# Side-chain swaps in a minibinder against a DUF1905 domain

The target is a DUF1905 domain-containing protein from Actinomycetes: MLTQPDIPVEFDATLRIAPETGSWTVFDVPDSREIFGTGNPVKVTGAIDGHPMAITLMPTRNGAHVGPVKAELRKTIGKAAGDAVRIRLDGRAS

The starting binder has 65 residues: DSSFFNFEFTEEVEDAFDEFLDIVYELGATSEQFDDLFPEFVRAIKKGGIKASKAALESVKRKLQ

Predicted structure:
């Protein structure tokens, strides 16, 4: 039995440098606490610009999450901080 | 700035941060615990570089076990 919504969540995001890490490139996940039912770290699967990914979403002080995008994946999709990406989150990995 | 090839945030540092995220998720950290542990981990890497990552990751594991 699925514990997540039947329909994947898709949204546009703009990649940004996360100031608290100094250099890590992230995307914001709107309404993530409502989507996942928690403010804690959440491991998810999905895609960025159609390229599969599995990542751990990081909590933020505002109760939302951010998703890190490693340099290898950024090179694959040809994107950097300031660029728009299409995010699909299929659900929690576990 | 960007002209320094992101020298301080190398592929090795990204891997260490990814391992940090895996650990805090797997060990069930709350958002409150994350708020304490993440800045500490970031400071350790900024101070000691990648050489400090192993000790910093072990410290995180101990605090969550």
């Amino acid at each position: 039995m699925l514990t997540q919504p039947d329909i994947p969540v898709e949204f546009d995001a703009t990649l940004r440098i996360a100031p608290e890490t100094g250099s890590w490139t992230v995307f914001d996940v709107p309404d993530s606490r409502e989507i996942f039912g928690t403010g804690n770290p959440v491991k998810v699967t999905g895609a960025i610009d159609g390229h599969p990914m599995a990542i751990t979403l990081m909590p933020t002080r505002n109760g939302a999450h951010v998703g890190p995008v490693k340099a290898e994946l950024r090179k694959t999709i040809g994107k950097a901080a300031g660029d728009a990406v299409r995010i699909r989150l299929d659900g929690r990995a576990s | 700035d960007s002209s320094f090839f992101n020298f301080e945030f190398t592929e090795e540092v990204e891997d260490a941060f990814d391992e940090f995220l895996d650990i805090v998720y797997e060990l069930g950290a709350t958002s409150e615990q994350f708020d304490d542990l993440f800045p500490e981990f970031v400071r350790a890497i900024k101070k000691g570089g990648i050489k400090a990552s192993k000790a910093a990751l072990e410290s995180v594991k101990r605090k969550l076990q």

The site combines the target's strand residues W24, T56 and M58 with neighboring loops and a charged patch at K70, E72 and R74. The binder meets it with an N-terminal loop, helix 1 and helix 2.

All structures and outcomes here are computed, with no experiment behind them. Each mutant is compared with the baseline, the best design up to that point.

## D22N and F34M

In silico, this mutant's affinity falls far below the baseline's, with no reliable pose. Binder D22 only grazes the target, whereas F34 rests on target M58 and P59. Losing that ring is a plausible cause, but the swaps are not separated.

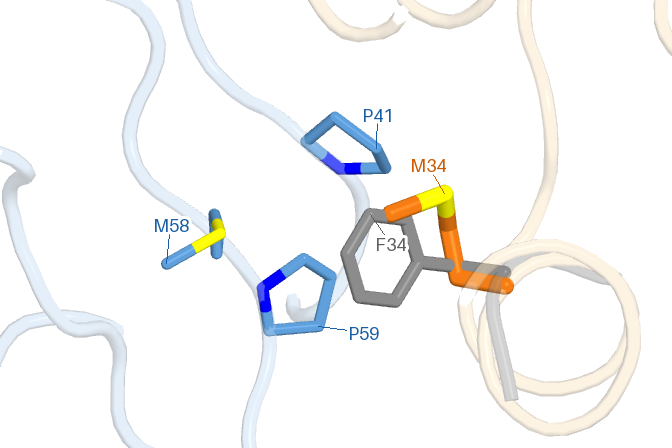
F34M overlaid on the earlier pose, with the old side chain gray, the new one orange and target P41, M58 and P59 blue. Dashes in these pictures mark polar contacts in a single prediction; some don't hold up in repeat predictions, and the text doesn't count them.

## D18N, S31E, F38H and K46E

These swaps are a large predicted loss for binding, and the docking becomes uncertain. In the baseline, binder S31 sits against target P59 and hydrogen-bonds through its backbone to N40, while F38 covers target T21 and M58. Glutamate and histidine may be too polar there. Binder D18 and K46 are peripheral.

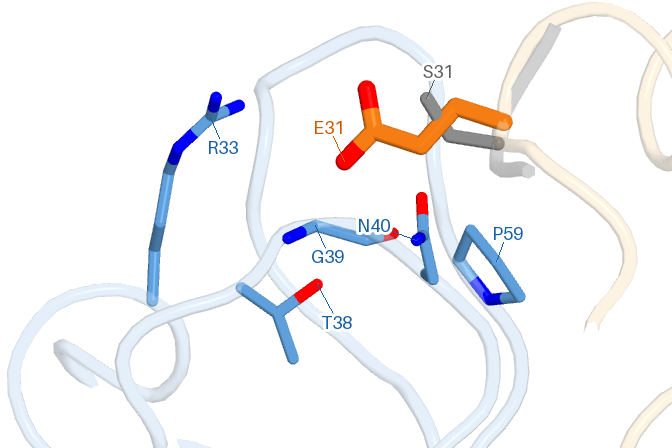
S31E overlaid on the earlier pose, near target G39, N40 and P59.

## F34Y

F34Y is probably looser than the baseline, by prediction. The tyrosine keeps target P59 but leaves M58, and the binder shifts. Binder E14 loses its hydrogen bond to target A71, and binder D15 its salt bridge to target K70. New contacts from binder F7 and E8 apparently fail to compensate.

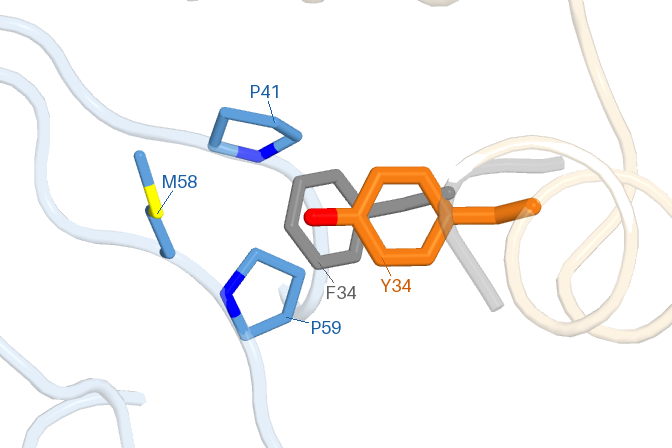
F34Y with target P41, M58 and P59.

## F9I, D15L, T30V and V42T

With these swaps, the binder's modelled hold loosens sharply, leaving no trustworthy pose. They remove the binder's F9 ring from target S23 and W24, and the D15 charge that pairs with target K70. Either could matter, while binder T30 and V42 have little contact to lose.

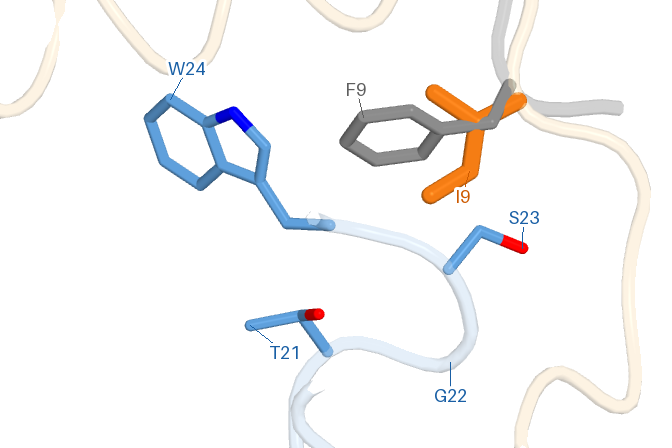
F9I overlaid on the earlier pose, beside target G22, S23 and W24.

## K46L

Trying K46L, binding holds steady, per model. Binder K46 just brushes target G22 and leucine makes no lasting contact, so this position seems to contribute little. The starting design remains the baseline.

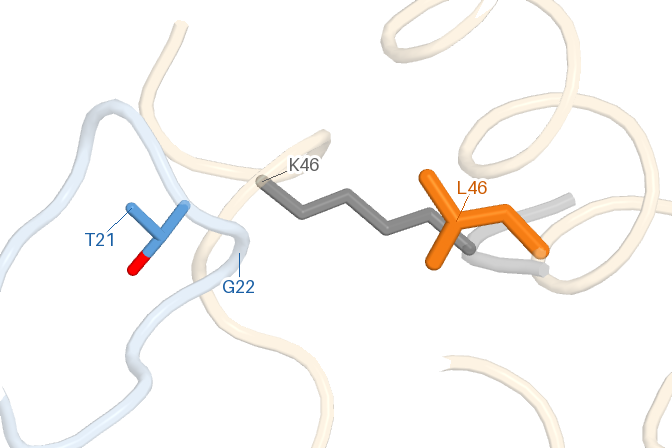
K46L near target T21 and G22.

## E14K, D15V, D22L and T30V

Computed affinity declines steeply for this mutant, which has no dependable pose. Binder E14 and D15 normally form salt bridges with target R74 and K70, respectively. Reversing one charge and deleting the other likely spoils that pairing, although the swaps at the marginal binder positions 22 and 30 could contribute.

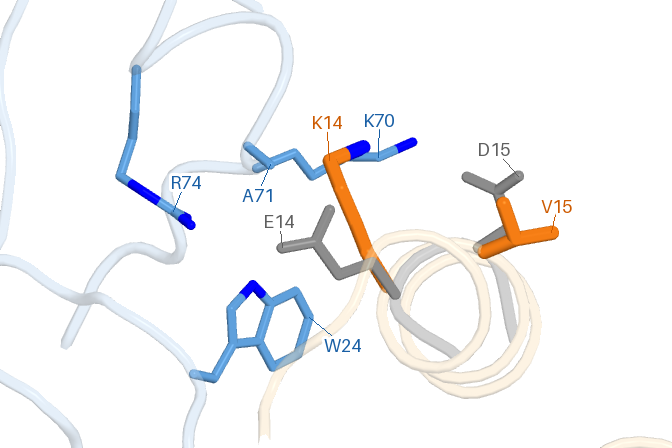
E14K and D15V overlaid on the earlier pose, by target W24, K70, A71 and R74.

## F9H, L21T and Y25E

This set is a heavy predicted loss, again without a credible pose. In the baseline, binder F9 lies on target S23 and W24, binder L21 on target W24, T56 and M58, and binder Y25 on target V42 and K43. Making them all more polar probably strips away too much hydrophobic packing.

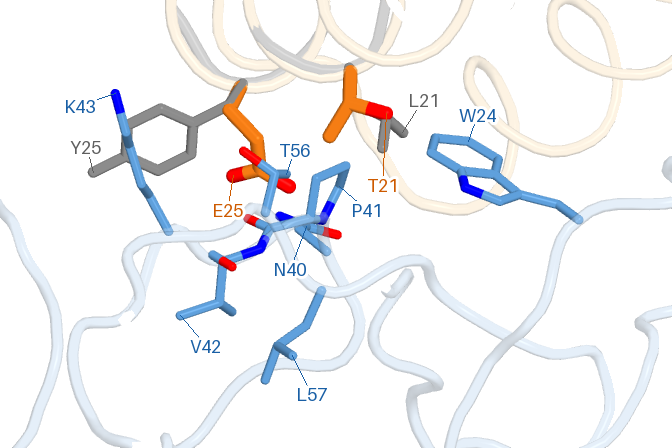
Y25E and L21T overlaid on the earlier pose, facing target W24, V42, K43 and T56.

## F5L and D18S

The prediction for this pair is probably indistinguishable from the baseline. Binder L5 reaches target G22, where F5 had no stable contact, and S18 stays as marginal as D18. Binder D22 also gains a hydrogen bond to target T56, but the baseline stays put.

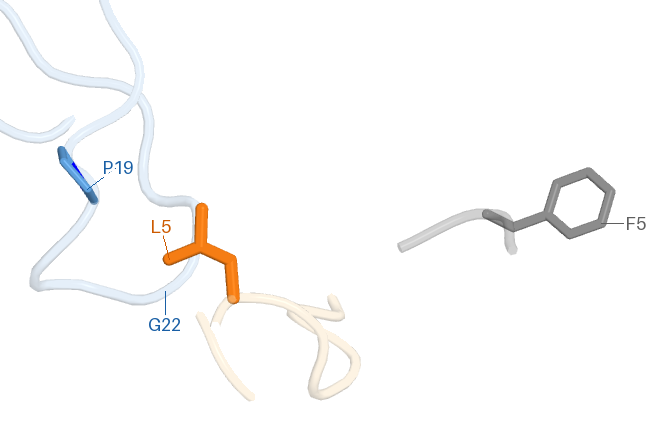
F5L near target P19 and G22, with the old binder overlaid on the new pose.

## S2F, F9M and F17L

With these swaps, the predicted hold tightens, and this becomes the baseline. Binder M9 and L17 both contact target W24, as the phenylalanines did, though position 9 lets go of target S23. Binder position 2 has no persistent contact either way. Flexible aliphatic chains may fit around the indole better, but the contacts alone don't explain the gain.

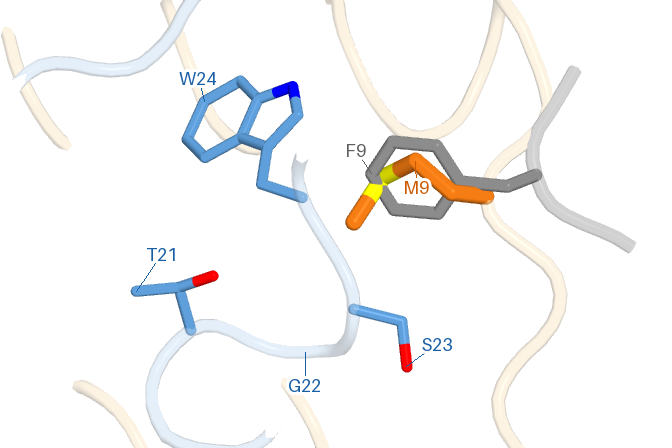
F9M beside target G22, S23 and W24.

## F34Y and D35F

Trying this pair, binding rises, per model, and both swaps carry forward. Binder Y34 keeps target M58 and P59 and adds P41. Binder D35 had no regular partner, whereas F35 lies along target P59, T60 and R61, where a ring can cover proline and the arginine's aliphatic stem. F34Y alone fared worse earlier, so F35 may drive the gain, though the background has changed too.

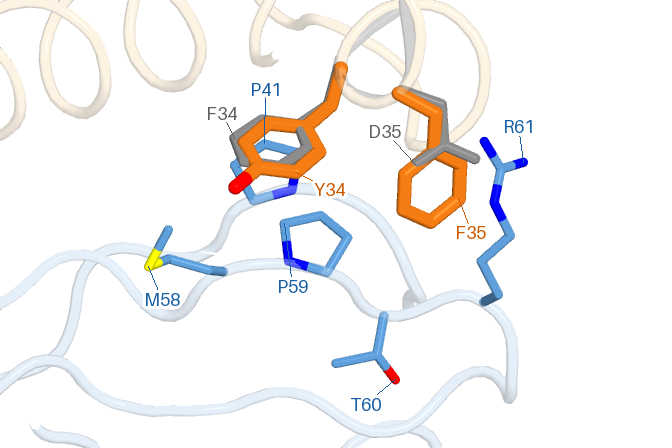
F34Y and D35F with target P41, M58, P59, T60 and R61.

## A29E

In silico, A29E's affinity drops far below the baseline's. Binder A29 skims target N40 and P41, while glutamate skims only N40 and the binder moves. Binder E14 gains a salt bridge to target K70 but loses its hydrogen bonds to W24 and A71. The loop at position 29 may not accommodate a long, charged side chain.

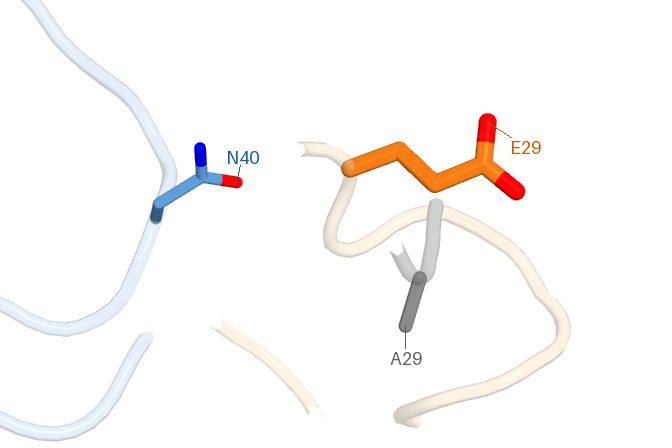
A29E near target N40, with the old binder overlaid on the new pose.

## F5L, L17I, D18S and Y25V

Together these are a predicted gain and form the next baseline. Binder L5 stays peripheral, I17 remains on target W24, and S18 replaces a salt bridge to target K70 with a hydrogen bond. Binder V25 keeps target P41 and V42 but gives up K43. F5L and D18S were neutral together earlier, hinting at the branched residues at 17 and 25, but neither is isolated.

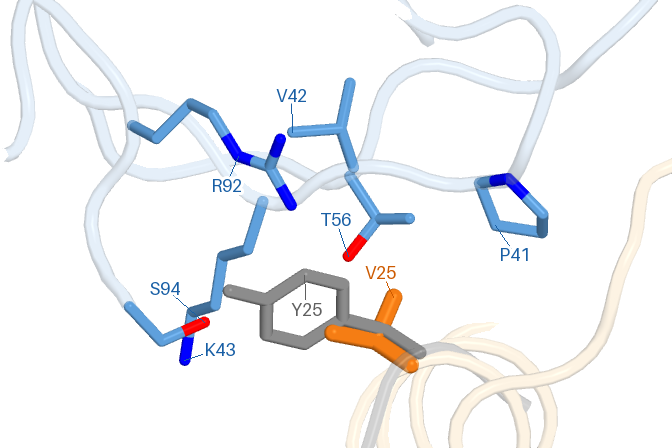
Y25V with target P41, V42 and K43.

## F7I

F7I is probably tighter than the baseline, by prediction, and is kept. Binder F7 only skirts target G22 and S23, whereas I7 settles on G22 and forms a backbone hydrogen bond to S23. Binder F2 also gains target P19. A compact hydrophobe plausibly lets the two loops draw closer.

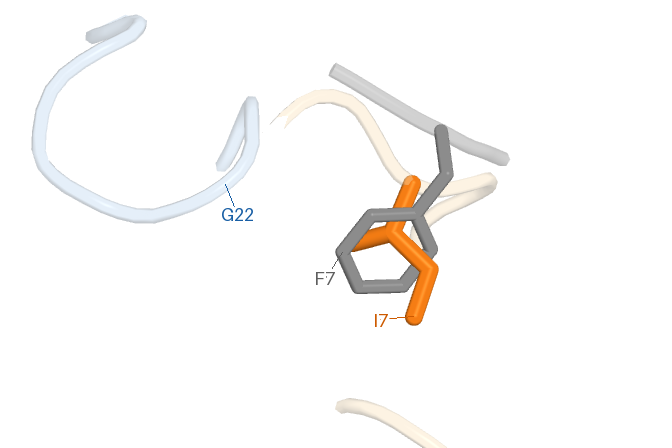
F7I beside target G22.

## M9K, V24F, Y34I and F35Q

With these swaps, the modelled hold loosens greatly and the pose moves. Binder position 9 leaves target G22, S23 and W24, and position 24 leaves target P41. Binder I34 loses target P59, although Q35 keeps its neighbors and hydrogen-bonds to the target's R61 backbone. With so much packing gone, no single swap can be blamed.

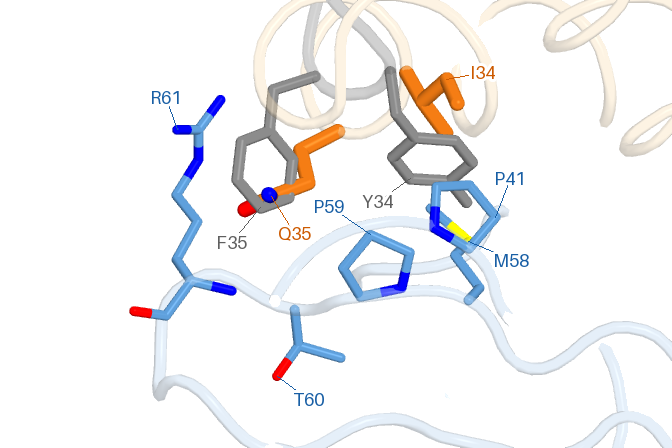
F35Q and Y34I with target P41, M58, P59, T60 and R61.

## E32Q

Trying E32Q, binding is level, per model, so the baseline stands. Both side chains merely brush target R61, suggesting that the binder's charge here adds little.

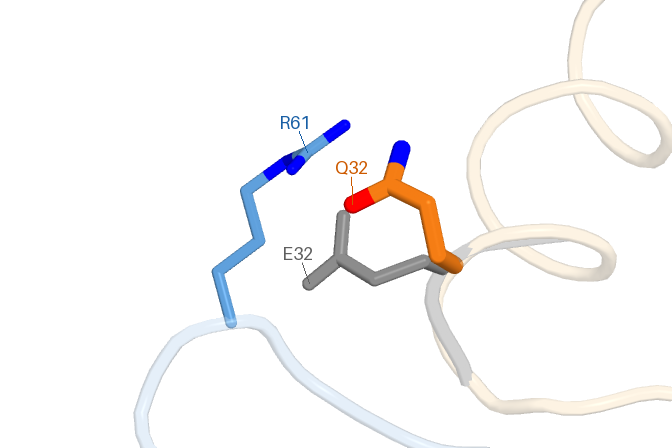
E32Q near target R61.

## M9Q and D15Y

This mutant's computed affinity declines relative to the baseline. Binder Q9 still touches target W24 and adds hydrogen bonds to it and the G22 backbone, but Y15 forfeits the salt bridge to target K70. Binder E14 also loses its bonds to target W24 and R74, and binder L21 slips off W24. The new hydrogen bonds seem insufficient compensation.

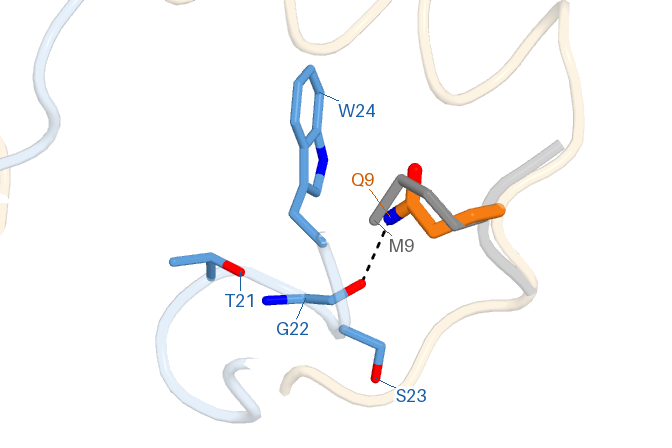
M9Q beside target G22, S23 and W24.

## I7K

I7K is a predicted loss for binding. Lysine keeps neither the packing on target G22 nor the backbone bond to S23, and binder F2 and L5 come away from the target's P19–E20 stretch. That suggests isoleucine anchors the N-terminal loop in a way a charged chain cannot.

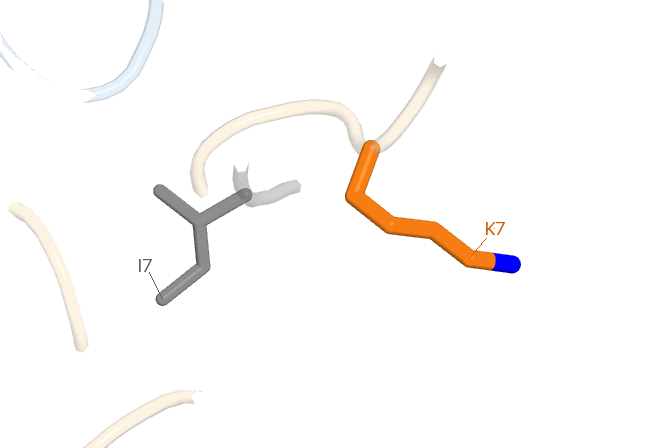
I7K with the old binder overlaid on the new pose and no target residue close enough to draw.

## What this target wants from a binder

The best design is the baseline reached with F7I: DFSFLNIEMTEEVEDAISEFLDIVVELGATSEQYFDLFPEFVRAIKKGGIKASKAALESVKRKLQ

It carries S2F, F5L, F7I, F9M, F17I, D18S, Y25V, F34Y and D35F. Its predicted interface is confident and far better than the starting one.

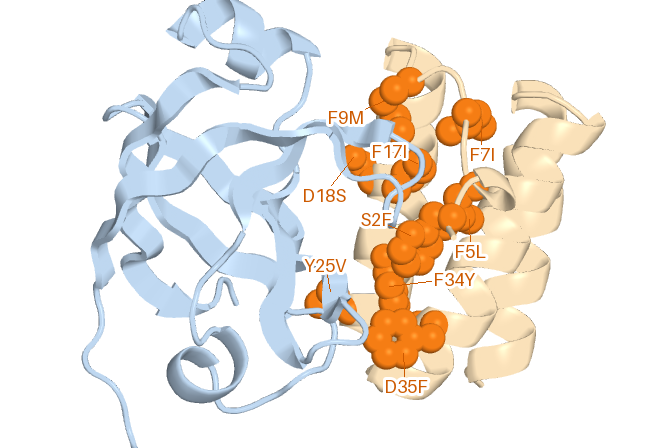
The final complex, with the target pale blue, the binder pale orange and side chains that differ from the start as orange spheres.

The predictions favor aliphatic side chains around target W24, supplied by binder M9, I17 and L21, and compact ones at binder 24 and 25 against target P41. On helix 2 they favor aromatics at 34, 35 and 38, covering target M58 through R61. Binder I7 has the most direct support, since a single swap isolates its benefit, and it appears to hold the N-terminal loop against target G22 and S23.

Beside this hydrophobic patch, the predictions favor acids at binder 14 and 15, facing target R74 and K70. Binder 32 and 46 tolerate the swaps tried. They disfavor lysine at 7, glutamate at 29 and, on evidence from combined swaps only, polar replacements across the hydrophobic face. Context matters too, as Y34 fares worse alone on the starting design yet belongs to the best one.